Scientist: The target is probable cyclic pyranopterin monophosphate synthase (MoaC) from Pyrobaculum aerophilum: MIVDISKKPDVFRYARASANADVKKCNTAVAAKAATVASRYLPFLHPLPLSATAWCKDGKFYVEGIAHWQTGVEMDVLFGVLVGLLGSGAVKIENLRVEIKQKQTTPPIIENVNTSEAPITREGDLVASAYGRMKVVNLDIVKNPVEKGHPIYAAQTAAALNAKRLCELLGGPCPSVQHFKIEIITSDSVEVRTFIKARDITPAPEALFSAGVALLTIWDMIKKYEKDENGQYPYTYISELHLD

The starting binder is a nanobody: EVQLVESGGGLVQPGGSLTLSCAASGFTFSSYWLAWYRQAPGKKRELVAGISSGGKTVYMKSVKGRFTISRDNAKNSVYLQMNSLRAEDTAVYYCAAEYGDSYIDYWGQGTLVTVSS

A model of the two together, with the target as the first chain:
Amino acid sequence: MIVDISKKPDVFRYARASANADVKKCNTAVAAKAATVASRYLPFLHPLPLSATAWCKDGKFYVEGIAHWQTGVEMDVLFGVLVGLLGSGAVKIENLRVEIKQKQTTPPIIENVNTSEAPITREGDLVASAYGRMKVVNLDIVKNPVEKGHPIYAAQTAAALNAKRLCELLGGPCPSVQHFKIEIITSDSVEVRTFIKARDITPAPEALFSAGVALLTIWDMIKKYEKDENGQYPYTYISELHLD
Amino acid sequence: EVQLVESGGGLVQPGGSLTLSCAASGFTFSSYWLAWYRQAPGKKRELVAGISSGGKTVYMKSVKGRFTISRDNAKNSVYLQMNSLRAEDTAVYYCAAEYGDSYIDYWGQGTLVTVSS
């Protein structure tokens, strides 16, 4: 279910997300663009007119966004960080989180930063596996249906669809997926493992992307239960996401 | 002005029961997701139970089967029936309301529940 927001007023919605990754050159143009189209990939996000900016500093990748709209933008900027890091060649991502989200009556200032692009090298094996872990407050809620549906089943479906769609965001030829498998386990956290076989082109970025999308789909479906009294996520984040 | 006003807190013995009420004003109550949160001393504020505009409920594992959330849209009120109370249920209980997929839009001021012999 996409939640009914028909009665929400437009206000300025701001969020900033970040992650740690060791990349040679940051693809901030891809990150900013991906944030603006996140609702096409995360199945329960409302579309919105997002303005987004991305940058790197000191081993961290940042995306911030603003919309004058009915819904918050934190999932959109998280998606932007994920795609931007994959577009920067990251194979290990840590601490993908919302640093802050805000609702304002006046426009926030987004800094104008130079964008950069990096070509993605598609060298590697035609079989790839990825692992991801997400910290959550309410593990029991992940295990059961919520208003939007069942978080685990929705995440499995979203991941399978998105395993074929990363190249729409990064450009270049898509891997022809020959096999996709996903396993989601709830231990003391939410853990995901993806496995992809592809023809001709390594699916390593798609293994990471589909794992990240699964976790972000779960996060989006449970986010009202994860927020603190100030609407922030101090204890909810993707702690690790990497190739096996 | 939006208000959420909790009532029904107090001192109760272990195994006892208590009903919390939250009266709402200043918004279209029937369209909102309503919830009870609690905060024990030195602990983070945590969700206890929630109820959607369509009446679908969720509960923490520790309260499932003992607590019941309900709503009365005609009275703009949400309730928490607490049965089989335990010492670990001692906390300040907060009413909360959220519309859409955003922040908690409104919080009550809280009502204290103490479970002790």

Which site are we discussing?

Colleague: A lysine-rich surface spanning target helices, strands and loops, including Lys8, Lys101, Lys148 and Lys224, along with Glu147 and Tyr225. Numbering is sequential along each chain, with no antibody scheme. Every structure and every verdict on binding is computed rather than measured. The starting nanobody, which has no reliable pose, is our first reference, meaning the best design so far.

Scientist: What do p.Trp33Glu in CDR1 and p.Val58Thr in CDR2 do?

Colleague: The design ranks lower, so the reference stays. Both mutations replace hydrophobic side chains with polar ones, but neither nanobody is placed reliably, so contacts cannot explain the drop.

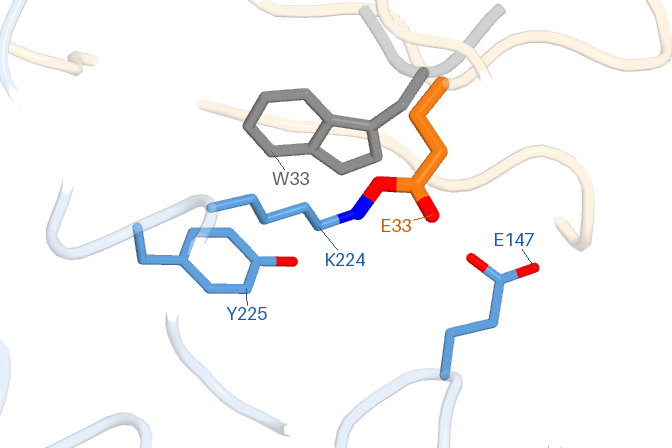
Binder p.Trp33Glu with target Glu147, Lys224 and Tyr225, showing the old side chain in gray, the new in orange and the target residues in blue. Dashes in these pictures mark polar contacts in a single prediction; only those that persist from model to model count as bonds in the text.

Scientist: And p.Lys56Asp with p.Val58Ile, both in CDR2?

Colleague: The predicted effect is about neutral, and neither is kept. One reverses a charge and the other adds a carbon, yet the pose remains uncertain.

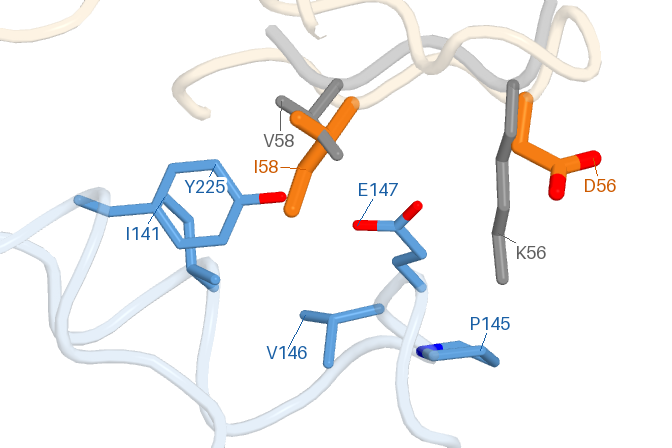
Binder p.Val58Ile and p.Lys56Asp with target Ile141, Pro145, Val146, Glu147 and Tyr225.

Scientist: What about p.Glu98Gln and p.Asp101Ile in CDR3?

Colleague: The predicted effect is negative, and both are dropped. Removing two acids could be costly against a basic surface, though without a dependable pose that is conjecture.

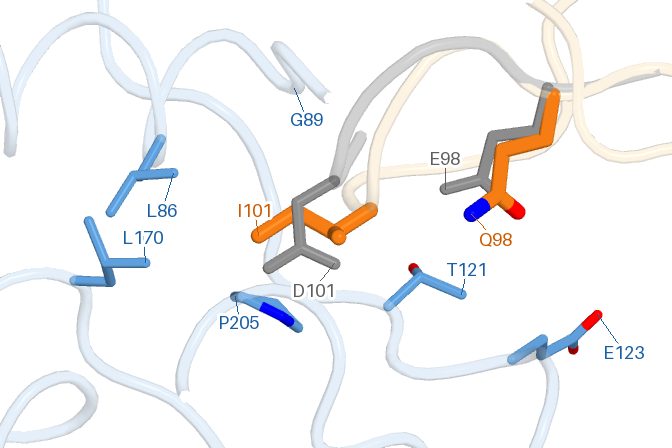
Binder p.Asp101Ile and p.Glu98Gln, the old binder overlaid on the new pose, with target Leu86, Gly89, Thr121, Glu123, Leu170 and Pro205.

Scientist: How about p.Lys56Tyr in CDR2 and p.Lys61Asp in the framework?

Colleague: This ranks higher and becomes the reference, now with a defined pose. Binder Tyr56 lies against the target loop from Pro145 to Glu147 and hydrogen-bonds to the Pro145 backbone. Binder Asp61 makes a backbone hydrogen bond to target Asp140, despite their like charges. The ring's fit and the removal of two positive charges may both help; neither mutation is tested alone.

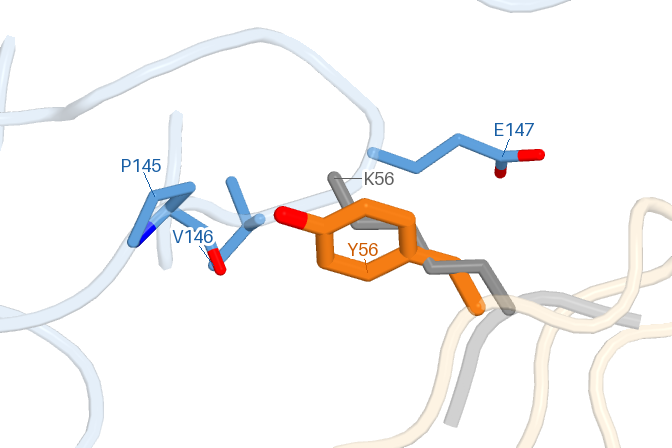
Binder p.Lys56Tyr with target Pro145, Val146 and Glu147.

Scientist: What follows from p.Tyr56Ser, p.Val58Leu and p.Asp61Lys?

Colleague: The design ranks lower and is discarded. Its pose is uncertain again. In the reference, binder Val58 rests against target Ile141 and Tyr225, while positions 56 and 61 hold the contacts just described. All three change together, so the blame cannot be divided.

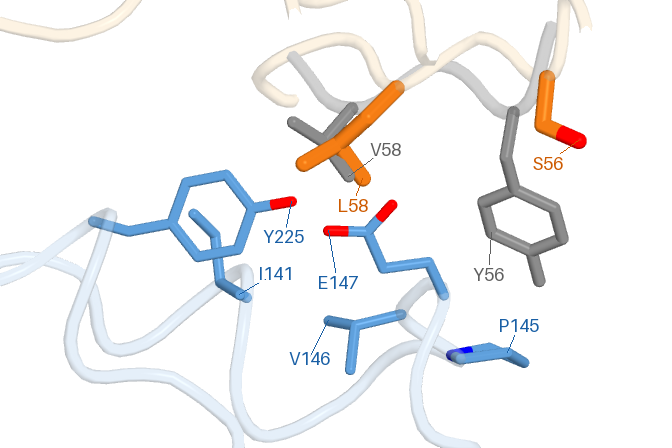
Binder p.Val58Leu and p.Tyr56Ser with target Ile141, Pro145, Val146, Glu147 and Tyr225.

Scientist: And p.Gly50Tyr in CDR2, with p.Asp101Glu and p.Ser102Asp in CDR3?

Colleague: The predicted effect is strongly positive, making this the reference. Binder Tyr50 meets target Lys224 and Tyr225, where glycine has no consistent contact. Binder Asp102 replaces serine's hydrogen bond to target Lys8 with salt bridges to Lys8 and Arg13, and its backbone bond moves from target Lys227 to Lys101. Binder Glu101 keeps the salt bridge to target Lys148 but loses that to Lys224.

Elsewhere, binder Gly100 and Tyr103 gain hydrogen bonds, and binder Asp105 pairs with target Lys8. Filling space and matching charges probably both contribute, though no mutation is isolated.

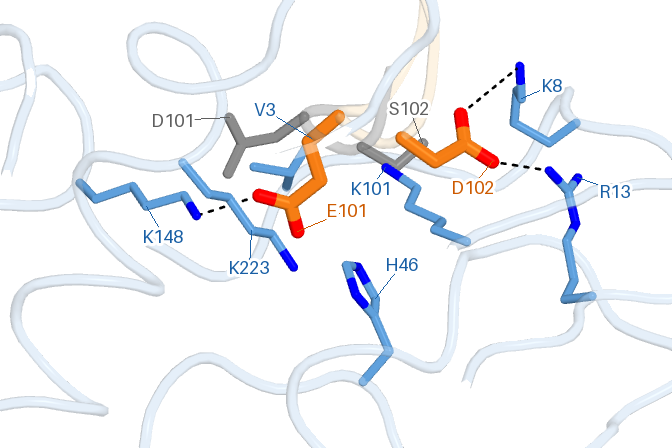
Binder p.Asp101Glu and p.Ser102Asp with target residues including Lys8, Arg13, Lys101 and Lys148.

Scientist: What happens with p.Trp33Asn, p.Tyr56Gln, p.Gly100Gln and p.Glu101Ile, across all three CDRs?

Colleague: That ranks far lower, and the reference stands. No trustworthy pose remains. The mutations remove binder Trp33's ring from target Glu147, Lys224 and Tyr225, binder Tyr56's ring from the target loop, and the acid paired with target Lys148. Replacing binder Gly100, whose backbone bonds to target Lys224, may also constrain CDR3. Any of these could matter.

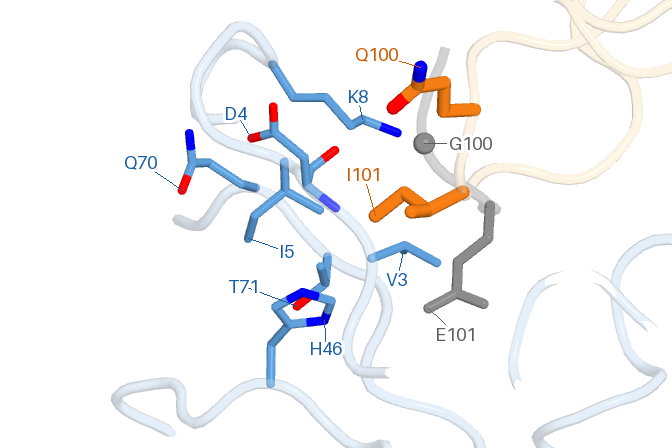
Binder p.Glu101Ile and p.Gly100Gln with target residues including Val3, Asp4, Ile5 and Lys8.

Scientist: And p.Trp33Glu, p.Tyr50Trp and p.Gly100Gln?

Colleague: The predicted effect is negative, so none is retained. Binder Glu33 forms a salt bridge with target Lys224, but loses Tyr225 and sits near the like-charged Glu147. Binder Trp50 keeps tyrosine's partners. Binder Gln100 touches target Val3, its backbone bond shifting from Lys224 to Lys8, while neighbouring binder Tyr99 loses target Asp4 and Ile5. That rearrangement may outweigh the contacts gained.

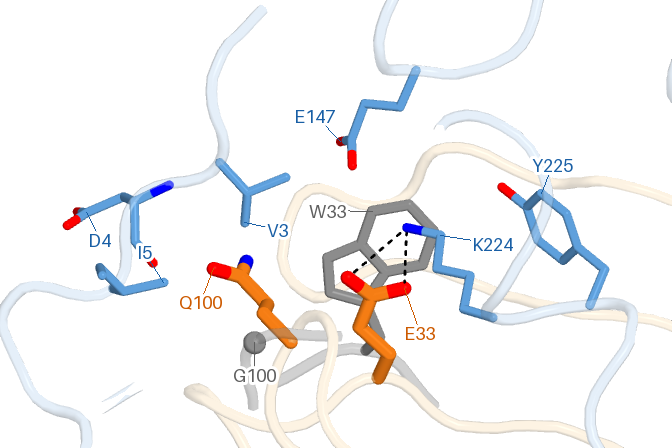
Binder p.Gly100Gln and p.Trp33Glu with target Val3, Asp4, Ile5, Glu147, Lys224 and Tyr225.

Scientist: How do p.Trp33Asp, p.Tyr56Ser, p.Glu101Asp and CDR3's p.Tyr103Trp fare?

Colleague: The design ranks higher and takes over as reference. Binder Asp33 trades ring contacts for a salt bridge to target Lys224, although target Glu147 is close. Binder Asp101 adds a salt bridge to target Lys223 and a backbone bond to Lys227. Binder Trp103 still lies along target Lys101 to Lys103, but hydrogen-bonds to the Asn230 backbone instead of that strand.

Binder Ser56 makes no lasting contact, and binder Ser52 and Gly100 lose hydrogen bonds. The added charge pairing plausibly compensates.

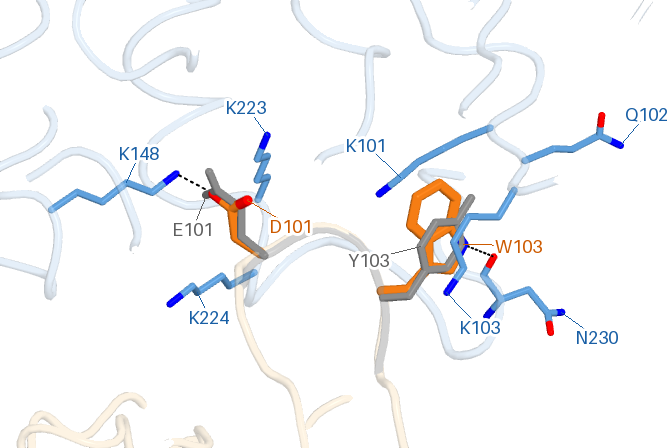
Binder p.Glu101Asp and p.Tyr103Trp with target residues including Lys101, Lys148, Lys223 and Asn230.

Scientist: What about p.Ser56Asn, p.Asp101Glu and p.Trp103Phe?

Colleague: Their predicted effect is positive, and all three enter the reference. Binder Asn56 only grazes target Glu147, and binder Glu101 gives up the bridge to target Lys223 and the bond to Lys227. Binder Phe103 loses tryptophan's hydrogen bond but nestles against target Asn230 and Gly231 as well as the strand. The smaller ring may fit better, but the contacts do not clearly explain the gain.

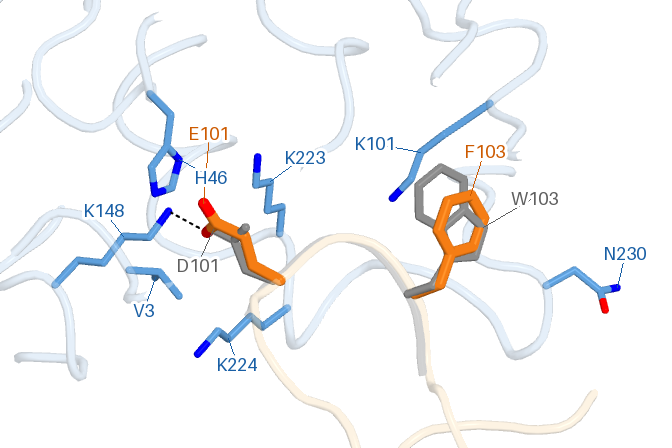
Binder p.Asp101Glu and p.Trp103Phe with target residues including Lys101, Lys148, Lys223 and Asn230.

Scientist: And p.Ser53Lys and p.Thr57Ile in CDR2, with p.Phe103Tyr?

Colleague: It ranks about level, leaving the reference unchanged. Binder Lys53 gains a salt bridge to target Asp4, binder Tyr103 adds hydrogen bonds to the target strand's backbone, and position 57 stays off the interface. Binder Asp61 loses its hold on target Asp140, possibly offsetting those gains.

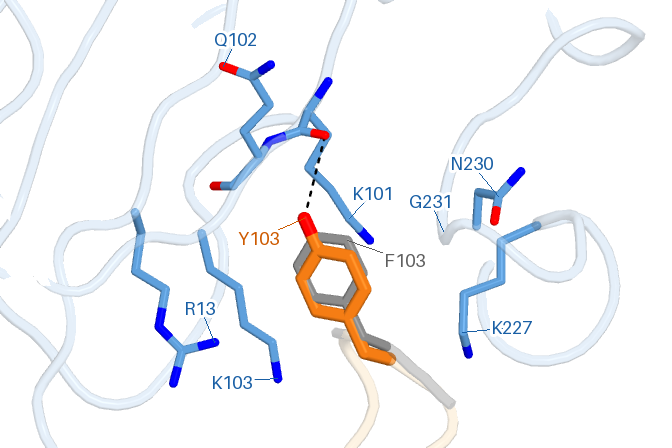
Binder p.Phe103Tyr with target residues including Lys101, Gln102, Lys103, Asn230 and Gly231.

Scientist: What do p.Ser52Asn and p.Ser53Glu do in CDR2?

Colleague: The predicted effect is roughly neutral, so neither is adopted. Binder Asn52 hydrogen-bonds to target Glu147, as serine does in the reference. Binder Glu53 brings a like charge near that glutamate without an evident net cost.

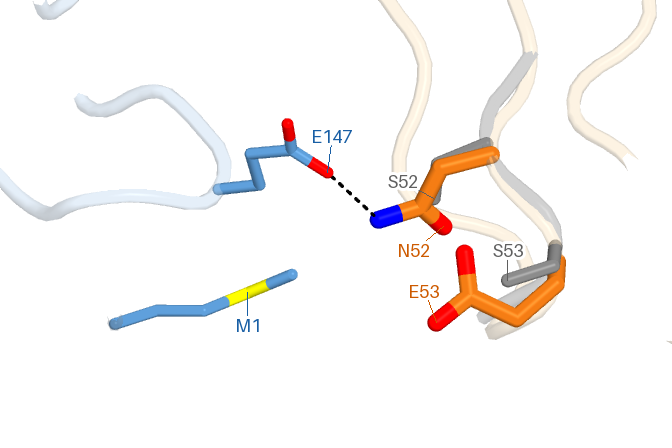
Binder p.Ser52Asn and p.Ser53Glu with target Met1 and Glu147.

Scientist: And p.Thr57Ile with p.Asp61Pro?

Colleague: The rank is essentially unchanged, and the reference stays. Position 57 again finds no regular partner. Binder Pro61 gives up the hydrogen bond to target Asp140 and just brushes Asn138. It also removes a close pair of negative charges, which may balance the loss.

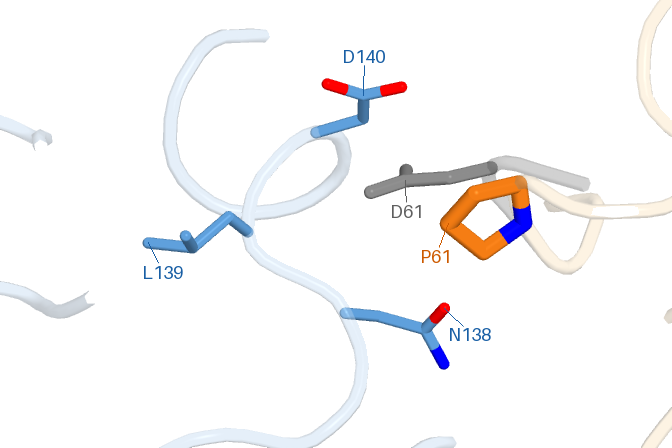
Binder p.Asp61Pro with target Asn138, Leu139 and Asp140.

Scientist: How about p.Asp102Trp and p.Phe103Trp?

Colleague: This design ranks lower and is set aside. Binder Trp102 spreads over target Arg13, Gly72 and the Lys101 strand, and hydrogen-bonds to Glu74, but forfeits the salt bridges to Lys8 and Arg13. Binder Trp103 loses target Asn230 and Gly231. The extra bulk apparently cannot replace charge pairing and ring fit, though either mutation could be responsible.

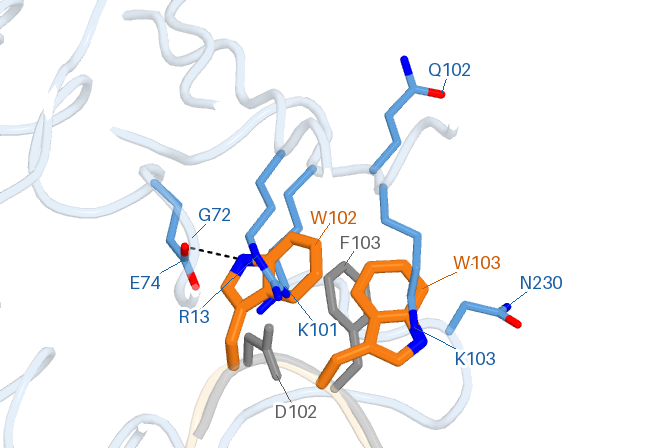
Binder p.Asp102Trp and p.Phe103Trp with target residues including Arg13, Glu74, Lys101 and Asn230.

Scientist: Which design is best overall?

Colleague: The current reference, which ranks far higher than the start and has a confidently predicted interface. It carries p.Trp33Asp, p.Gly50Tyr, p.Lys56Asn, p.Lys61Asp, p.Asp101Glu, p.Ser102Asp and p.Tyr103Phe.

Its sequence is: EVQLVESGGGLVQPGGSLTLSCAASGFTFSSYDLAWYRQAPGKKRELVAYISSGGNTVYMDSVKGRFTISRDNAKNSVYLQMNSLRAEDTAVYYCAAEYGEDFIDYWGQGTLVTVSS

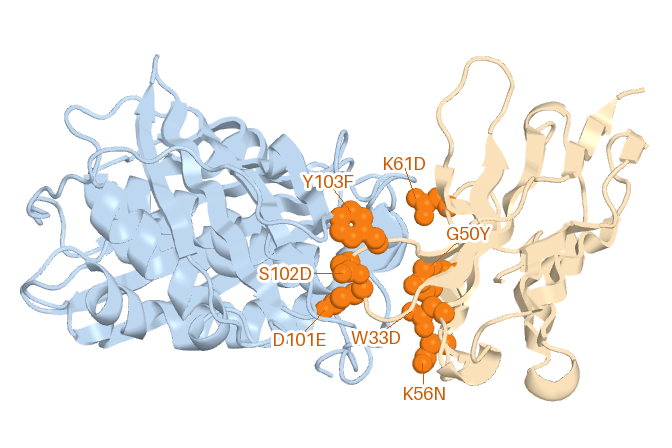
The whole final complex, with the target pale blue, the binder pale orange and side chains that differ from the start as orange spheres.

Scientist: So what does this target want from a binder?

Colleague: The predictions favor an acidic CDR3 facing the target's basic residues. Binder Glu98 pairs with target Lys227, binder Glu101 with target Lys148, binder Asp102 with target Lys8 and Arg13, and binder Asp105 with target Lys8. In CDR1, Asp33 pairs with target Lys224.

They also favor hydrophobic contact among those charges: binder Tyr50, Leu47 and Val58 around target Tyr225, binder Tyr99 against target Ile5, Lys7 and Lys8, and phenylalanine or tyrosine at binder 103 along the target's Lys101 strand. Binder positions 52, 53 and 57 appear tolerant.

The predictions disfavor designs with a hydrophobic residue at binder 101 or 102, or glutamine replacing binder Gly100. Because the mutations always come in groups, each single-position preference remains an inference.